# A minibinder for Rhodococcus phosphatidate cytidylyltransferase

The target is phosphatidate cytidylyltransferase from Rhodococcus, possibly a single domain of it.

Target sequence: MPEPPAKADGFAAHDVRWRPLLLGTLCGAVAMFAFSPVHVAAIGSALTLLGIAEFSWHSRRLGADLASAGLGVLAPSMVPTLQLLLASL

Starting binder: SHSPYGDAIELGFNIFAELFERIRERRARREAEGAPELSPDEEVAAALLDFMELFAEKYGPDFAEFLLEHIIAKAGMEGPLFYEVYEIFRARHQ

This is the structural model for those sequences.
Amino acid sequence: MPEPPAKADGFAAHDVRWRPLLLGTLCGAVAMFAFSPVHVAAIGSALTLLGIAEFSWHSRRLGADLASAGLGVLAPSMVPTLQLLLASL
Amino acid sequence: SHSPYGDAIELGFNIFAELFERIRERRARREAEGAPELSPDEEVAAALLDFMELFAEKYGPDFAEFLLEHIIAKAGMEGPLFYEVYEIFRARHQ
């Protein structure tokens, strides 16, 4: 059963933690030396959603850390991923 | 999957397949309407807006706005087109 995508119950922009965000951004940027941006962005998206689920389901702190890291991974990878998707058209 | 974690992982990997189709549909619609061809930078901006709307549909506009405003725009992808995407998205979602 898919939950409504309206909003993560309780997780919002003010719940983002800067340290995991910075770490995720660094890791994502480094990962792009070894992996395509599409793969890095997919991992970032999955990590963000895992964090949201953990935030809502069990541990708010661990969930916020994971979601913040996932958002960080998306930051360096998103535009290159869009560029690759557009090139494949 | 039998858990919300498995569902989240599957959805995260599939979002880019959905984005690809959304981009293709928008480009086909513009061609059918005779709209002017977008420059490469304009195409990236349009694709970013497509992603933000898709993200907002699945996870809520607050997350999508945060991603756009504080992460994508600030991670060295600054430019007039990215700020324009930000303003369009905010206007649609408050």

Every structure and outcome described here is a computational prediction, untested by experiment.

## The middle of helix 1 and the neighbouring helices

Round 1 puts aspartate in place of the binder's Gly12, and predicted binding is essentially unchanged. The glycine, in helix 1, only grazes target Ala42, Ser45, Ala46 and Leu49. A carboxylate would seem an awkward partner for this largely nonpolar patch, but the variant cannot be placed reliably on the target, so its contacts are unknown. The starting design remains the parent, the best design so far and the basis for the next change.

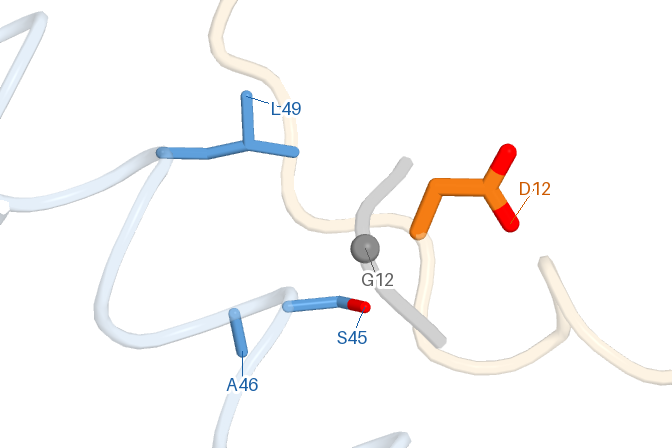
Aspartate in place of Gly12, laid onto the parent's pose near target Ser45, Ala46 and Leu49, with the old residue gray, the new one orange and the target's residues blue. These views use one predicted model apiece and draw its polar contacts as dashes; the text goes by what most predictions agree on, which may be fewer bonds.

In round 2, with leucine in place of Phe51 and tryptophan in place of Ile71, the modelled interface deteriorates. In the parent, Phe51 of helix 2 rests on target Met78, and Ile71 of helix 3 on target Ala75. Leucine might leave a gap, or tryptophan might crowd its neighbours, but the variant's pose is uncertain and the two effects cannot be separated. Neither change is kept.

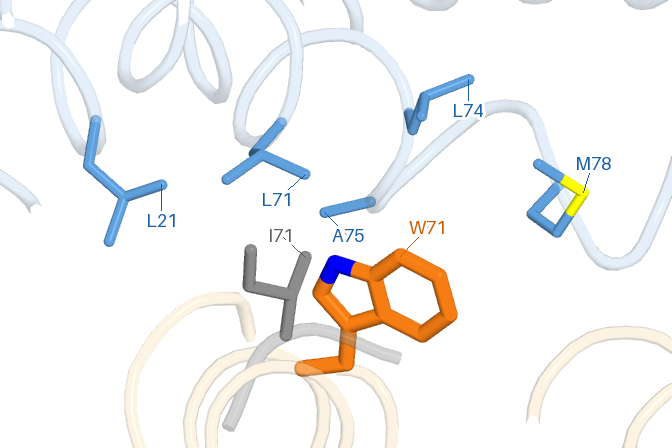
Tryptophan in place of Ile71, with target Leu21, Leu71, Leu74, Ala75 and Met78.

Alanine in place of Leu11 improves predicted binding in round 3. The leucine, in helix 1, lies against target Leu49, which alanine scarcely reaches. A reduced contact does not itself explain the gain, though a small side chain that favors helix formation may let this segment settle more easily. Ala11 becomes part of the parent.

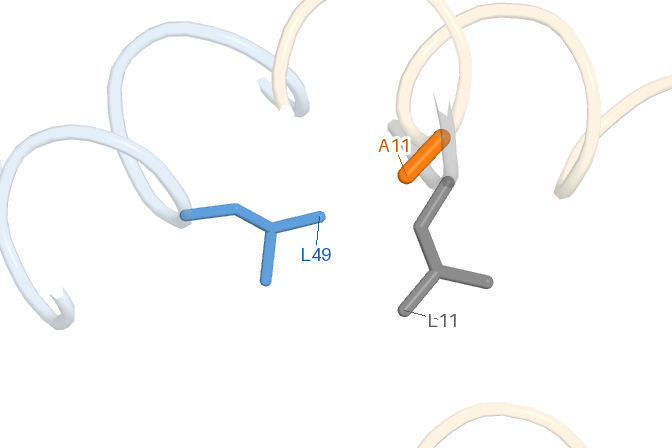
Alanine in place of Leu11, beside target Leu49.

Round 4 tries isoleucine in place of Leu19, further along helix 1, and predicted binding is reduced. Leucine sits against target Leu85, whereas isoleucine only brushes target Leu82. Elsewhere, binder Ile23 gains contact with target Leu86 and Leu89, and binder His70 with target Leu21, while binder Ile71 parts from target Leu71. The two isomers are similarly hydrophobic, so the cost may lie in this rearranged packing, though no single contact accounts for it. Leu19 stays.

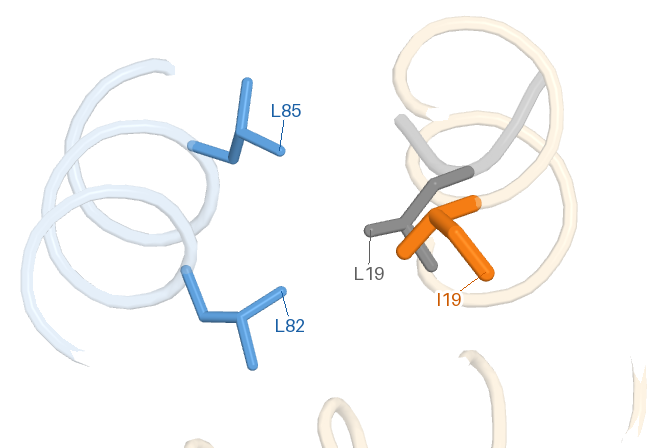
Isoleucine in place of Leu19, with target Leu82 and Leu85.

## Along helix 3

With leucine in place of the binder's Lys74 in round 5, the modelled interface improves. Lysine has no settled partner on the target, but leucine nestles against target Thr25, Ala75 and Pro76. Their methyl groups and ring carbons probably suit a hydrocarbon side chain better than a flexible, charged one that prefers water.

Contacts also form between binder Phe16 and target Ser45, binder Leu67 and target Leu74, and binder His70 and target Leu21. Binder Ile71 and Ala75 lose touch with target Leu71 and Ala75, respectively. The new leucine is carried forward.

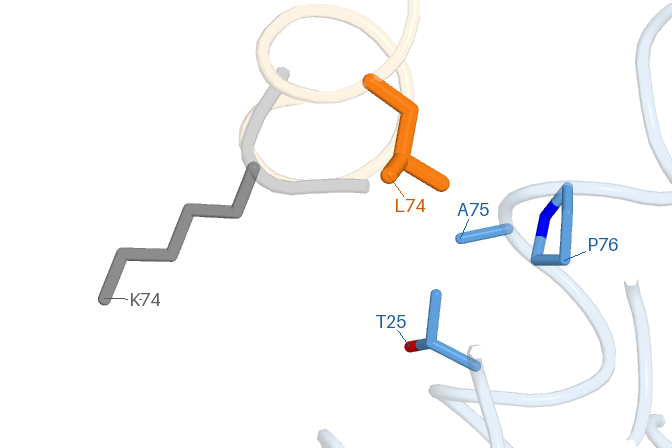
Leucine in place of Lys74, with the old binder laid onto the new pose beside target Thr25, Ala75 and Pro76.

Round 6 sets leucine in place of Phe63, and predicted binding is improved. The ring touches target Phe11, Thr48, Ile52 and Leu71, of which leucine retains Phe11 and Leu71. Nearby, binder Phe66 also loses its contact with target Leu71. The contacts offer no direct reason for the gain, although a smaller nonpolar group may fit here with less strain. The parent now carries Leu63.

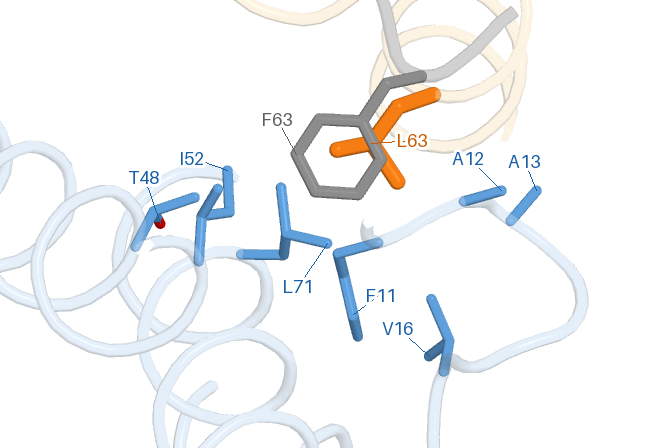
Leucine in place of Phe63, among target residues including Phe11, Thr48, Ile52 and Leu71.

## Around target Leu49 and Leu82

Arginine in place of Ala8, in round 7, leaves predicted binding about the same. Alanine, early in helix 1, meets target Leu49 and Leu50. Arginine keeps both and extends to target Ala53, while binder Phe20 picks up target Leu85. The hydrocarbon stem of arginine can apparently stand in for alanine, but its charged tip finds no evident partner. The parent keeps Ala8.

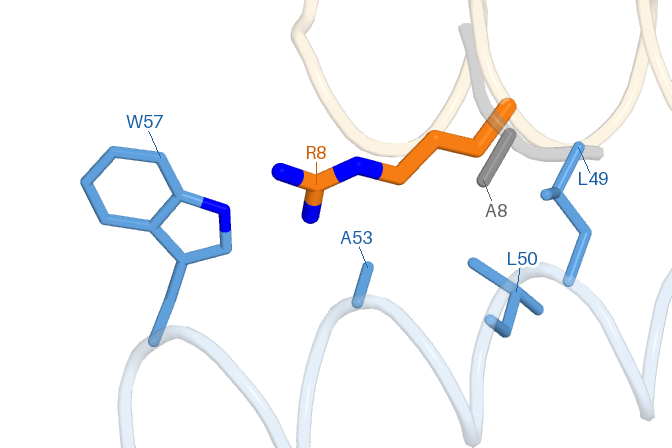
Arginine in place of Ala8, with target Leu49, Leu50, Ala53 and Trp57.

Round 8 combines leucine in place of Ala47 with threonine in place of Leu48, and the modelled interface deteriorates sharply. Both original residues, in helix 2, bear on target Leu82. The new Leu47 keeps that contact and adds target Leu86, but the binder's Thr48 hardly reaches Leu82. Target Leu89 trades binder Arg24 for Ile23, and binder Leu63 loses target Leu71.

A short polar side chain may cover the target's leucine poorly, or extra bulk at position 47 may push the helices out of alignment. Either or both could be responsible, and both changes are dropped.

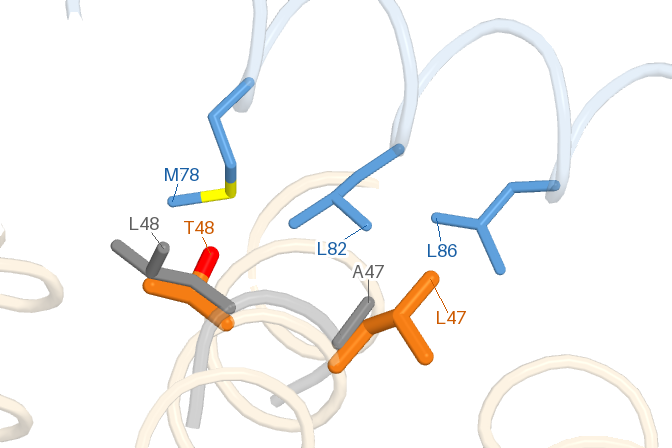
Leucine in place of Ala47 and threonine in place of Leu48, facing target Met78, Leu82 and Leu86.

In round 9, alanine in place of Tyr59 improves the modelled interface. The tyrosine, in helix 2, leans on target Leu49 and Ile52, and alanine makes only glancing contact with them. Meanwhile binder Tyr5 gains target Ala53, binder Leu19 gains target Leu85, and binder Phe55 gains target Thr48. Removing the ring plausibly lets the rest of the binder sit closer. As at position 11, the predictions prefer less bulk opposite target Leu49, and Ala59 is retained.

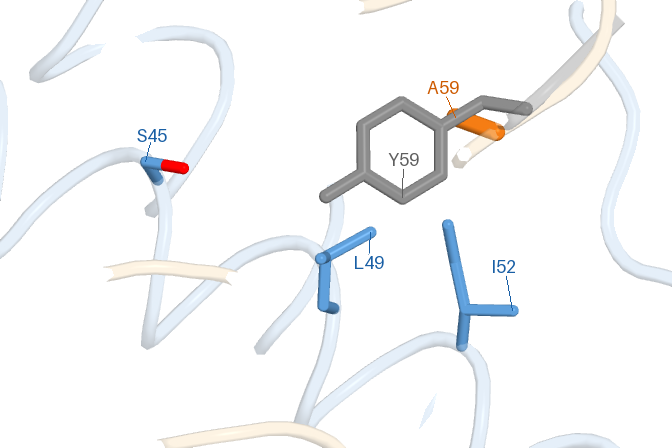
Alanine in place of Tyr59, near target Ser45, Leu49 and Ile52.

## Helix 1 beside the target's C-terminal leucines

Round 10 places lysine in place of Arg24, with no appreciable effect on predicted binding. Either side chain lies against target Leu89. A leucine side chain offers no charge or hydrogen bond, so the contact probably relies on the methylene groups that arginine and lysine share. Arg24 remains.

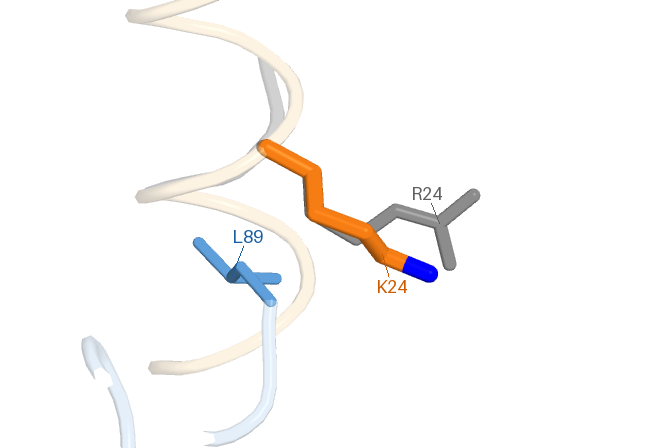
Lysine in place of Arg24, beside target Leu89.

One helical turn along, lysine in place of Arg27 leaves the modelled interface much as it is in round 11. Contact with target Leu89 again survives the exchange, suggesting that the guanidinium group of arginine has no special role here. The parent is unaltered.

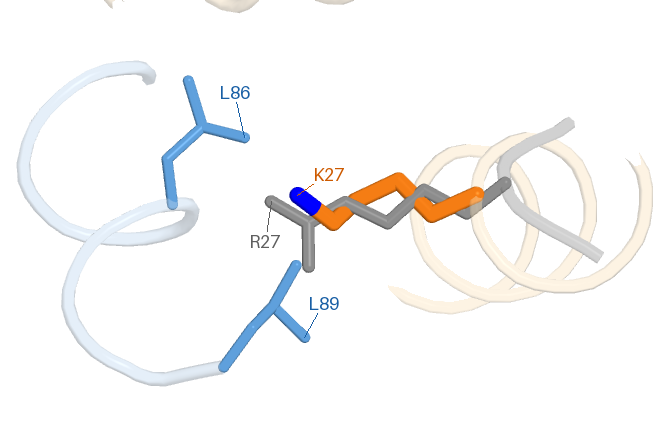
Lysine in place of Arg27, with target Leu86 and Leu89.

With threonine in place of Leu19 in round 12, predicted binding is effectively unchanged. Leucine's packing against target Leu85 gives way to faint contact with target Leu82 and Leu85. Threonine branches at its beta carbon, as the isoleucine of round 4 does, and both loosen the contact with Leu85, so neither feature alone explains the earlier decline. The parents differ between these rounds, and the contacts leave the contrast unresolved. Leu19 is kept.

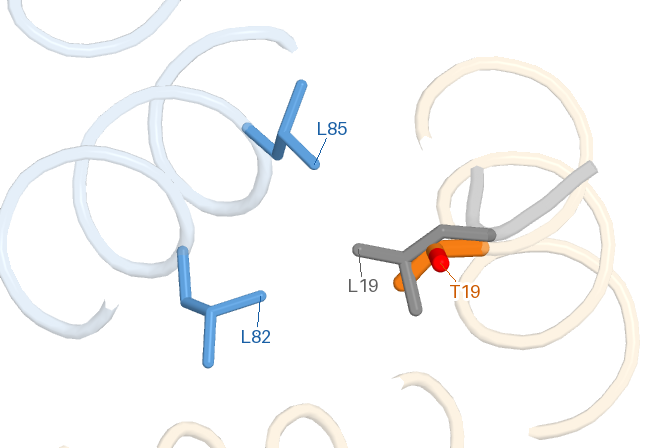
Threonine in place of Leu19, with target Leu82 and Leu85.

## The centre of the interface and the loop after helix 3

Round 13 brings proline in place of Phe16 together with tyrosine in place of Gly79, and predicted binding is improved. In helix 1, Phe16 spans target Ala41, Ala42, Ser45, Met78 and Thr81, whereas the compact proline meets target Val38 and Ala42. In the loop, Gly79 makes no lasting contact, but tyrosine lies on target Val79 and forms a hydrogen bond to target Gln83. Binder Phe13, Ile15 and Phe20 gain target Ile43, Ser45 and Ser88, respectively. The hydrogen bond from the backbone of binder Gly12 to target Ser45 disappears, as does the contact of binder Val44 with target Leu86.

Tyrosine, with a ring and a hydroxyl, seems well matched to a valine lying near a glutamine. Proline usually disturbs a helix, though here it might help reseat one. Neither change is tried alone, so the credit belongs to the pair, and both enter the parent.

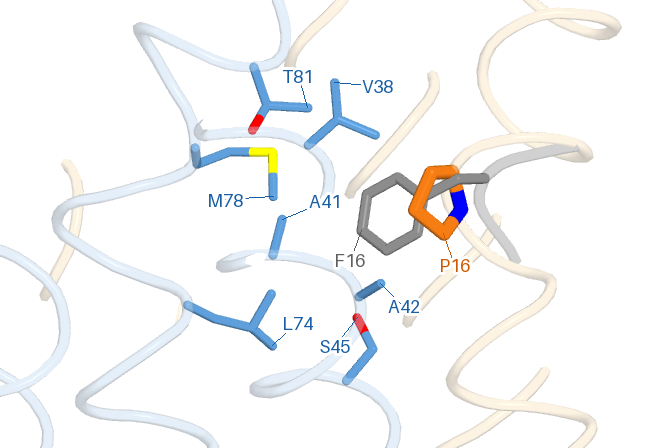
Proline in place of Phe16, among target residues including Val38, Ala41, Ala42, Ser45, Met78 and Thr81.

Isoleucine in place of Pro16 makes little difference to predicted binding in round 14. It keeps target Ala42, gives up target Val38 and reaches target Ala41 and Leu85. Further off, binder Pro4 loses target Trp57 and binder Phe51 loses target Leu74. The unusual backbone of proline thus appears dispensable, although this does not show whether removing phenylalanine helps. The parent retains Pro16.

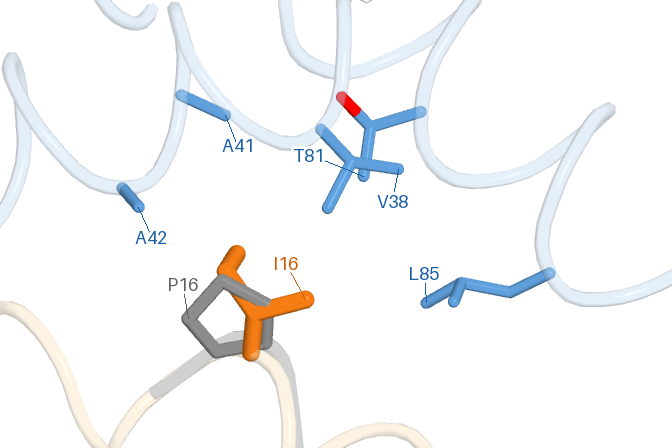
Isoleucine in place of Pro16, with target Val38, Ala41, Ala42, Thr81 and Leu85.

Round 15 has valine in place of the binder's Phe55, and predicted binding holds roughly level. From helix 2, the ring reaches target Thr48, Leu71 and Leu74. Valine makes no consistent contact, and binder Lys58 also slips away from target Leu49. The contacts do not explain why this costs so little, a reminder that a well-connected residue need not be essential. Phe55 stays in the parent.

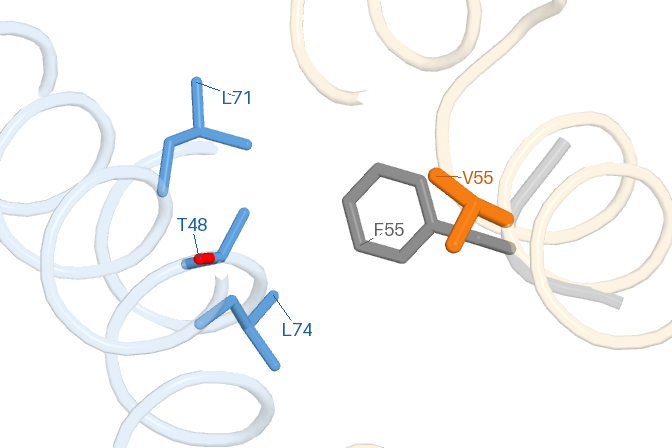
Valine in place of the binder's Phe55, near target Thr48, Leu71 and Leu74.

In round 16, histidine in place of Ile15 leaves the modelled interface neither clearly better nor worse. Both residues touch target Ser45 from helix 1, and histidine adds a hydrogen bond to it. That bond may merely replace those that the two polar groups would otherwise make with water. The change is not carried forward.

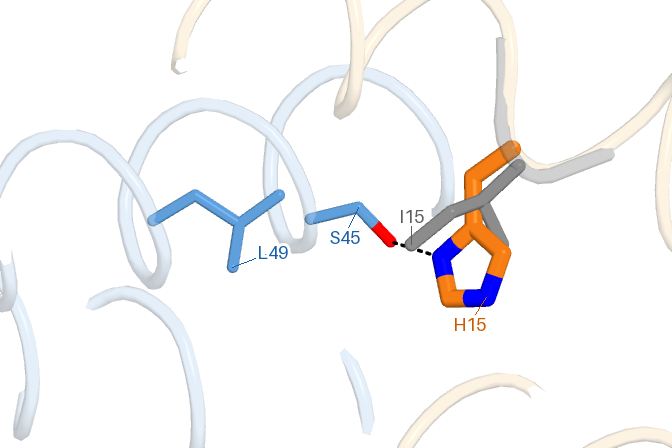
Histidine in place of Ile15, with target Ser45 and Leu49.

## The interface as a whole

The best design is the one from round 13, whose predicted binding is greatly improved over the start and whose interface is modelled with confidence. It has alanine in place of Leu11 and Tyr59, leucine in place of Phe63 and Lys74, proline in place of Phe16 and tyrosine in place of Gly79.

Final binder: SHSPYGDAIEAGFNIPAELFERIRERRARREAEGAPELSPDEEVAAALLDFMELFAEKAGPDLAEFLLEHIIALAGMEYPLFYEVYEIFRARHQ

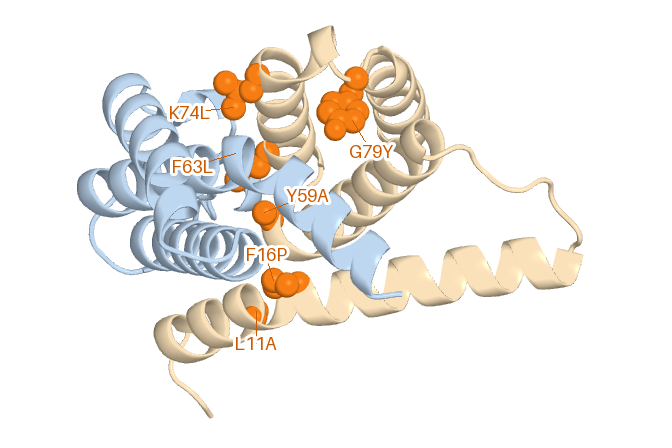
The final complex, with the target pale blue, the binder pale orange and the side chains that differ from the start as orange spheres.

The predictions favor a broad, mostly nonpolar face with side chains sized to the target's helices. In binder helix 1, Pro4, Tyr5, Ala8, Ile9 and Phe13 follow the target from Trp57 back to Ala42, while Leu19, Phe20 and Ile23 gather around target Leu85. In helix 2, Ala47 and Leu48 cover target Leu82, and Phe51 meets target Met78. Helix 3 supplies Leu63, Phe66, Leu67, Ile71 and Leu74. Hydrogen bonds join binder Tyr5, Asp62, His70 and Tyr79 to target Glu54, the Ala13 backbone, Thr25 and Gln83, respectively, though their separate worth is untested.

The clearest predicted preferences are for small residues at binder positions 11 and 59, opposite target Leu49, for leucine over phenylalanine at 63, and for leucine over lysine at 74, facing target Thr25, Ala75 and Pro76. Tyrosine at 79 is favored in company with proline or isoleucine at 16. Positions 8, 15, 24, 27 and 55 tolerate the alternatives tried.

The predictions weigh against isoleucine at 19, against leucine at 51 combined with tryptophan at 71, and most strongly against leucine at 47 combined with threonine at 48. Opposite target Leu82, they favor keeping a small residue beside a full-sized hydrophobic one.